The surface this nanobody covered on the Mis18 domain of Otolemur garnettii Mis18-alpha was mostly beta strands, bordered by loops and short helical stretches, with a mix of nonpolar, polar and charged side chains.

Target sequence: PLVFLCSGCRRPLGDSLSWVTNQEDTNCILLRSVSCNVSVDKEQKLSKREKENGCILETLYCAGCSLNLGYVYRCTPRDLDSKRDLFCLSVEAIESYIL

Starting nanobody: EVQLVESGGGLVQPGRSLTLSCAASGFISRFDAMGWYRQAPGKQRELVAAIFLKNAEYADSVKGRFTISRDNAKNSIYLQMNSLRPEDTALYYCARIRLRIGSKEEYYWGQGTQVTVSS

Structure prediction before any mutation:
Amino acid sequence: PLVFLCSGCRRPLGDSLSWVTNQEDTNCILLRSVSCNVSVDKEQKLSKREKENGCILETLYCAGCSLNLGYVYRCTPRDLDSKRDLFCLSVEAIESYIL
Amino acid sequence: EVQLVESGGGLVQPGRSLTLSCAASGFISRFDAMGWYRQAPGKQRELVAAIFLKNAEYADSVKGRFTISRDNAKNSIYLQMNSLRPEDTALYYCARIRLRIGSKEEYYWGQGTQVTVSS
């Protein structure tokens, strides 16, 4: 499996055991779960993407270095329910290596 | 079905360089990991170098001598091998590693290209 590390401090954020899919247009990976090194800012935001109209997001940051990691889907319209509670980690915020 | 074809192997003297290429017959997502593995006679296949997105990793035995690179437009990866040693002699395989839901990684392999380092 691949391990995903914070690019700012190299703390482990998750691994490919939780892999769901990727999103090309937002340049991110979607994981079912993340490690305790990923903190959630509870201030909710509306997605600005036309495809995600009606989605409510919470920002993710690294607990160790505060790097912005991406977001988690908290509320989704019915046709996007498959994304609810998935963690979207930005490719630019992570480093990976094969175990 | 996308196939991986390695090229660039050969017989070289110690201290010389080779560049290996791996071309896919079709599209490979940039969210697939790709890498080079090698297998010497009597030994297990081992990771040499891997690249995922923009992050590269290397086996300790090749760090500083080998460089992996990836060209997504050409669906290809490369391995620049400098300062070759007899211990680098092996059959080199290109690998595509697809990440799948449910924690299963799918490995796809090329046929391999032989690298022989001998005086």

All structures and binding changes here were computed, and none was checked by experiment. Numbering is sequential along each chain, not by an antibody scheme. Each design was built on and compared with the reference, meaning the best design so far, initially the starting nanobody.

Design 1 was E57I/L99V. In CDR2, Glu57 lay against target Tyr97 and Ile98 and hydrogen-bonded to the latter's backbone, while in CDR3, Leu99 rested on target Leu2 and Trp19. Predicted affinity worsened sharply, and no reliable pose emerged. Losing a hydrogen bond and shortening a nonpolar side chain could both have contributed.

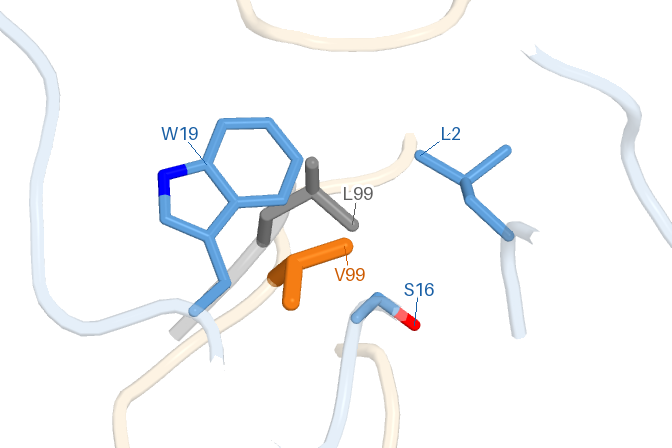
L99V beside target Leu2, Ser16 and Trp19, with the old side chain gray, the new one orange and target residues blue. Each close-up shows one of several predicted models, with close polar atoms joined by dashes; a bond that most other predictions lack is treated as absent in the text.

Design 2 was N55T/R100G/S103G. Binder Asn55 touched target Glu95 and hydrogen-bonded to the Ser96 backbone, Arg100 grazed target Trp19, and Ser103 met target Leu17. This variant was predicted to engage the target slightly more strongly, and it became the reference. Thr55 kept the hydrogen bond and leaned on target Ser96, while Gly103 bonded backbone to backbone with target Ser16. Binder Ser29 gained a hydrogen bond to target Glu24, and binder Glu57 lost its own. Glycine may have let CDR3 settle closer, though no mutation was tested alone.

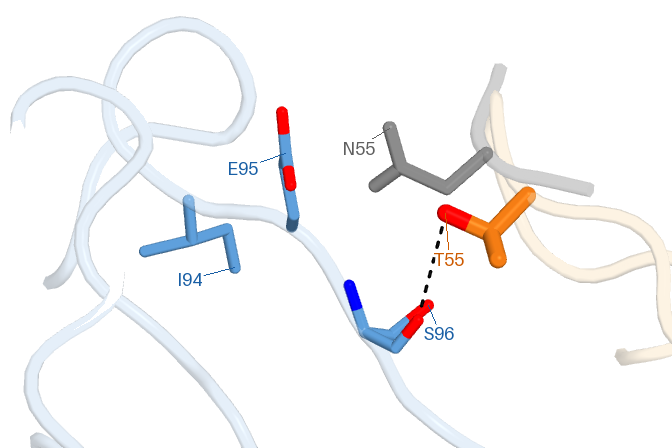
N55T with target Ile94, Glu95 and Ser96.

Design 3, T55L/G100R, replaced the threonine bonded to target Ser96 and the glycine at the edge of target Trp19. It was computed to bind more weakly than the reference. Leu55 touched target Glu95 and Ser96 without the hydrogen bond, and Arg100 only brushed Trp19. Losing the hydroxyl plausibly outweighed gains elsewhere, including a salt bridge from binder Arg30 to target Glu24.

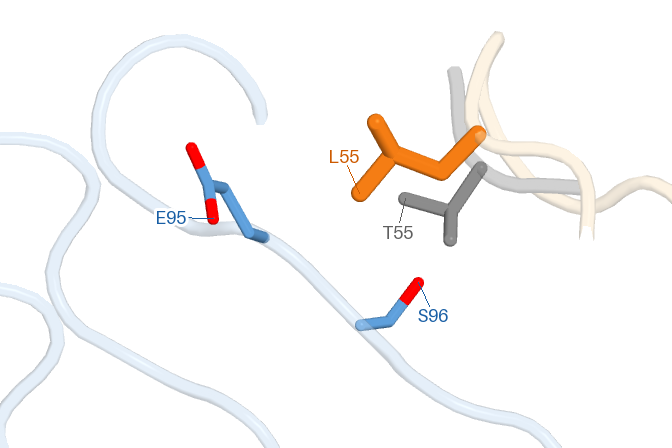
T55L with target Glu95 and Ser96.

Design 4 was F52L/K54F. In CDR2, Phe52 sat against target Leu2, Trp19 and Ser96, whereas Lys54 scarcely reached target Ile94. With this pair, predicted binding weakened greatly, leaving no trustworthy pose. Leucine may have failed to fill the ring's space, but the new bulk at position 54 could also have interfered.

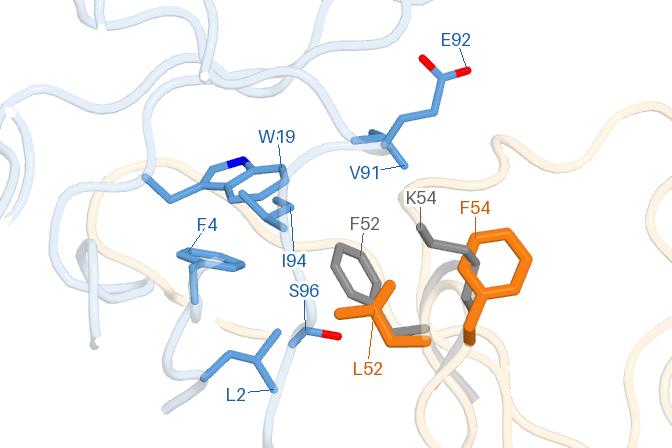
F52L/K54F among target residues including Leu2, Trp19, Ile94 and Ser96.

Design 5 was F27N/T55H. Phe27 in CDR1 grazed target Glu24, and Thr55 held the target's Ser96 backbone. Introducing these mutations gave a slight improvement in predicted binding, and a new reference. Binder Asn27 made no lasting contact, while His55 spread across target Ser96, Tyr97 and Ile98. That broader packing may have offset the lost hydrogen bond.

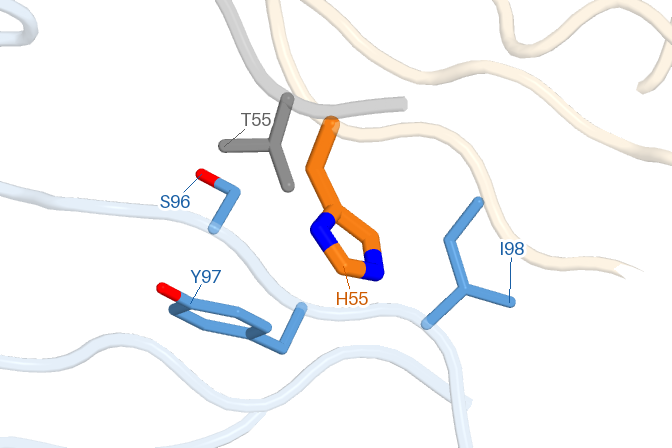
T55H with target Ser96, Tyr97 and Ile98.

Design 6, N27F/H55T/I97L, reversed both of those mutations and altered CDR3. Of the outgoing residues, only His55 had steady contacts, along target Ser96 to Ile98. This amounted to a predicted upgrade and became the reference. Thr55 bonded to the target's Ser96 backbone again and touched Glu95 through Tyr97. Binder Glu57 recovered its bond to target Ile98, and binder Leu99 reached target Ser16. Only I97L separated this sequence from design 2, which pointed to Leu97 as the useful change. Since it merely brushed target Leu2, its effect was probably indirect, perhaps through loop shape.

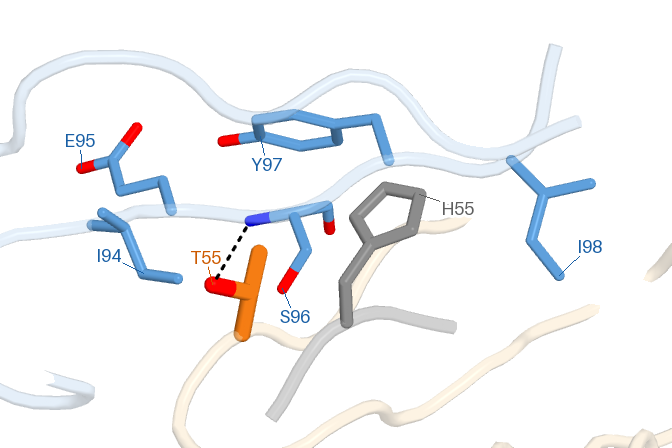
H55T alongside target Ile94 through Ile98.

Design 7 was T55N/E57K/I101E. Binder Thr55 and Glu57 bonded to the target backbone at Ser96 and Ile98, and Ile101 in CDR3 touched target Val20. Predicted affinity was roughly maintained, and the reference stayed. Asn55 kept its hydrogen bond, Lys57 bonded to the backbone of target Leu99, and Glu101 still touched Val20 while forming a salt bridge with target Arg32. Binder Leu99, however, left target Leu2 and Ser16, so gains and losses may have cancelled.

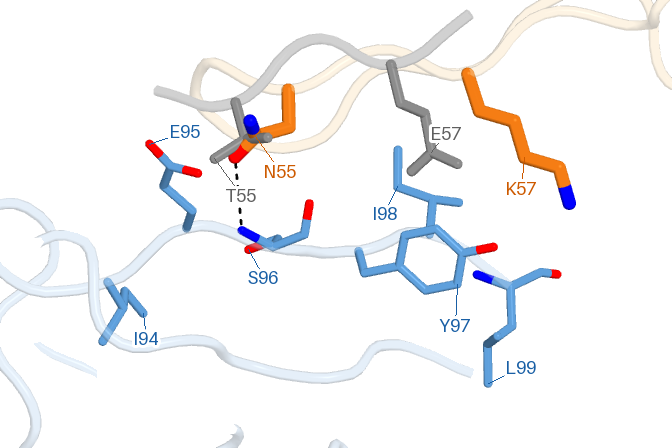
T55N/E57K alongside target Ile94 through Leu99.

Design 8 was F31L/E57K/G100R. Phe31 in CDR1 nestled among target Asn22, Glu24, Ile29 and Val91, Glu57 held target Tyr97 and Ile98, and Gly100 skimmed target Trp19. The variant was predicted to engage far less strongly than the reference. Leu31 no longer reached Glu24, Lys57 touched Ile98 without a hydrogen bond, and Arg100 remained peripheral. A smaller side chain at 31 probably fitted less well, although the other mutations may have shared the cost.

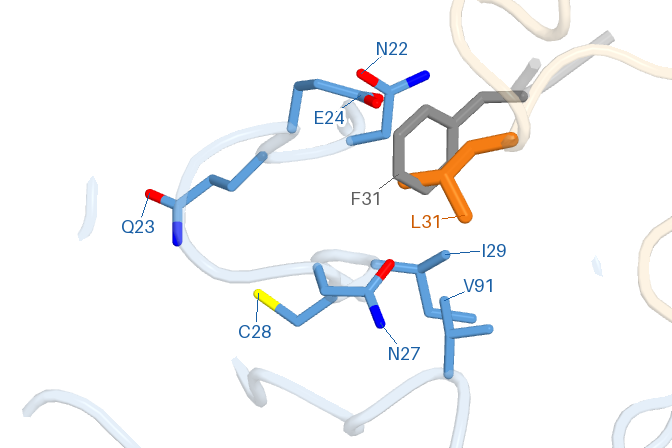
F31L among target residues including Asn22, Glu24, Ile29 and Val91.

Design 9, E57K/I101E, replaced the glutamate on target Tyr97 and Ile98 and the isoleucine on target Val20. It was expected to bind more weakly than the reference. The bond to the target's Leu99 backbone and the salt bridge to its Arg32 appeared again, and binder Leu99 again lost contacts. Design 7 differed only in having Asn55, so asparagine apparently suited this background better than threonine. The contacts did not show why.

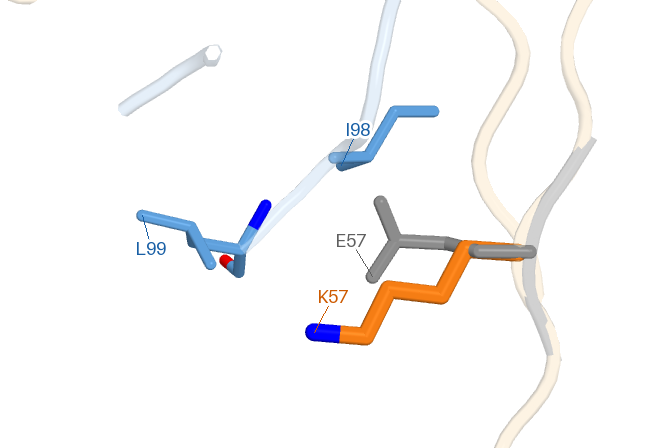
E57K near target Ile98 and Leu99, with the old binder laid onto the new pose.

Design 10 was F31G/L53D/E57I. Binder Phe31 and Leu53 both touched target Val91, the ring also covering Asn22, Glu24 and Ile29, while Glu57 bonded to target Ile98. With these mutations, modelled binding weakened drastically, and the binder could not be placed reliably. Removing the ring, putting a charge beside valine and giving up a hydrogen bond were all plausible causes.

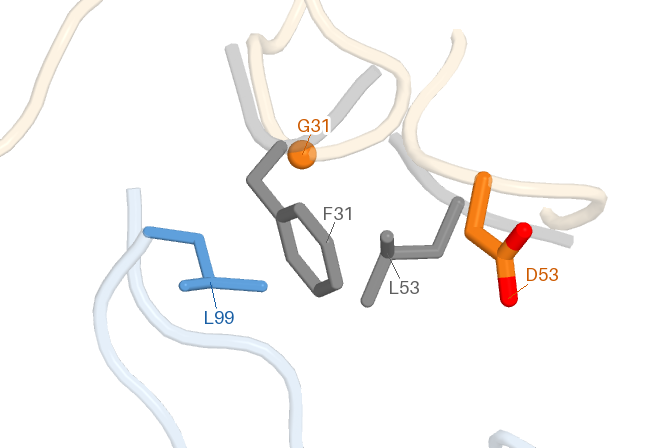
F31G/L53D with target Leu99, the old binder laid onto the new pose.

Design 11 was F31L/F52W/K104G. Binder Phe31 occupied the patch around target Ile29, Phe52 met target Leu2, Trp19 and Ser96, and Lys104 in CDR3 had no regular partner. Introducing the three brought a steep decline in predicted binding, with no dependable pose. Tryptophan may have been too large, but F31L confounded that reading.

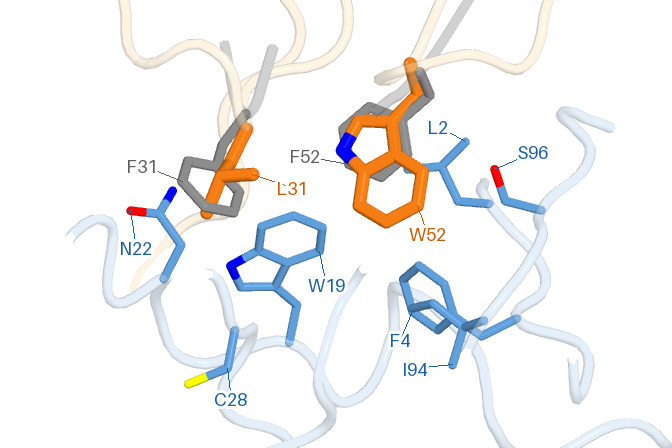
F31L/F52W among target residues including Leu2, Trp19, Asn22 and Ser96.

Design 12, F31L/I101P/K104G, changed that same CDR1 ring and unengaged lysine, plus the isoleucine on target Val20. It came out as a major predicted downgrade. Leu31 kept target Asn22 and Val91 but lost Glu24 and Ile29, and Pro101 only skimmed target Trp19 and Val20. Thinner packing at both sites was a likely reason, and proline may also have constrained CDR3.

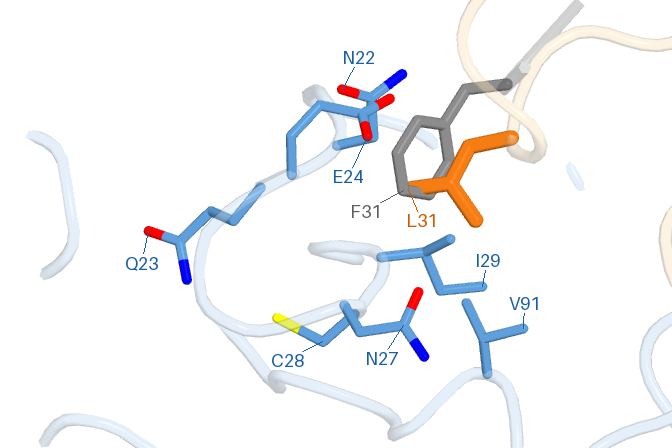
F31L with nearby target residues including Asn22, Glu24, Ile29 and Val91.

Design 13 was F31K/E57M, replacing the ring beside target Ile29 and Val91 and the glutamate bonded to target Ile98. Computed affinity worsened greatly, and no pose was convincing. Lysine presumably suited the partly nonpolar patch poorly, while methionine lacked glutamate's polar tip.

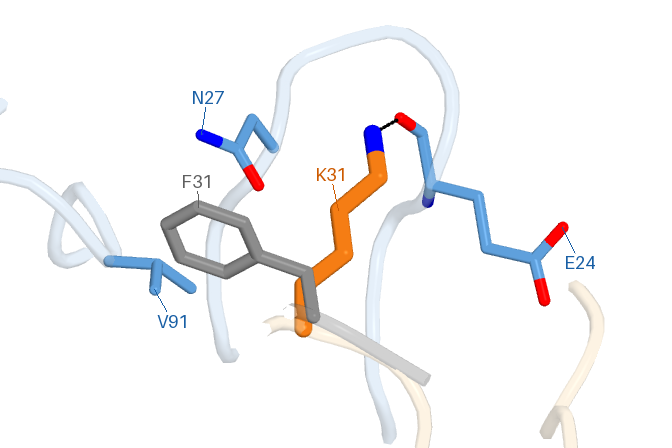
F31K near target Glu24, Asn27 and Val91, with the old binder laid onto the new pose.

Design 14 was F31L/F52M/E57L. The outgoing rings covered the patches around target Ile29 and Trp19, and Glu57 lay along target Tyr97 and Ile98. This variant was predicted to engage far less strongly than the reference, and its placement was uncertain. Flexible aliphatic chains may have been poor substitutes for two flat rings and a hydrogen-bonding group.

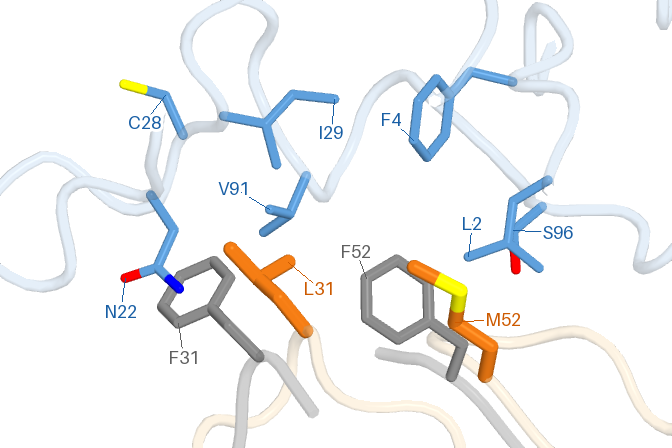
F31L/F52M among target residues including Leu2, Phe4, Ile29 and Val91.

The best overall was design 6, which carried N55T/I97L/R100G/S103G relative to the start and was predicted to bind far better than it.

Final sequence: EVQLVESGGGLVQPGRSLTLSCAASGFISRFDAMGWYRQAPGKQRELVAAIFLKTAEYADSVKGRFTISRDNAKNSIYLQMNSLRPEDTALYYCARLRLGIGGKEEYYWGQGTQVTVSS

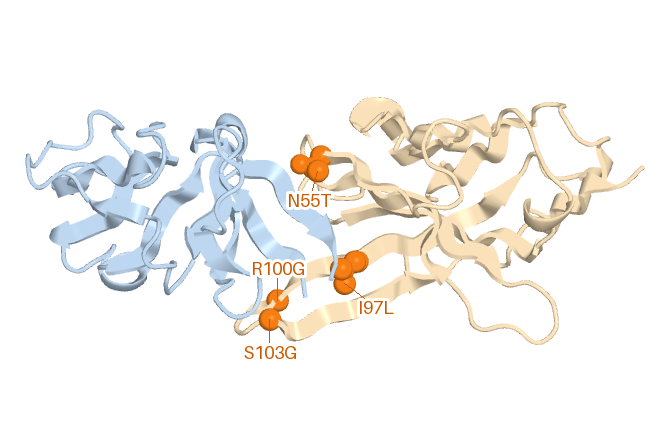
The final complex, with the target pale blue, the binder pale orange and side chains that differ from the start as orange spheres.

For this target, the predictions favored phenylalanine at binder positions 31 and 52, one against target Ile29 and Val91 and the other against target Leu2 and Trp19. Nonpolar Leu53, Leu99 and Ile101 on the binder extended that packing, and its Arg30 paired with target Glu24. Along the target's Glu95 to Ile98 strand, the best design used Thr55 and Glu57 for backbone hydrogen bonds, though asparagine and histidine were also workable at 55. In CDR3, the predictions favored Leu97 and, as part of a combined change, glycines at 100 and 103, with the loop backbone bonding to target Ser16 and Trp19.

They disfavored every design that replaced either interface phenylalanine, put a nonpolar residue at 57 or restored Arg100, although those mutations always came with others. A new salt bridge was not enough to improve predicted binding when packing or a hydrogen bond was lost alongside it.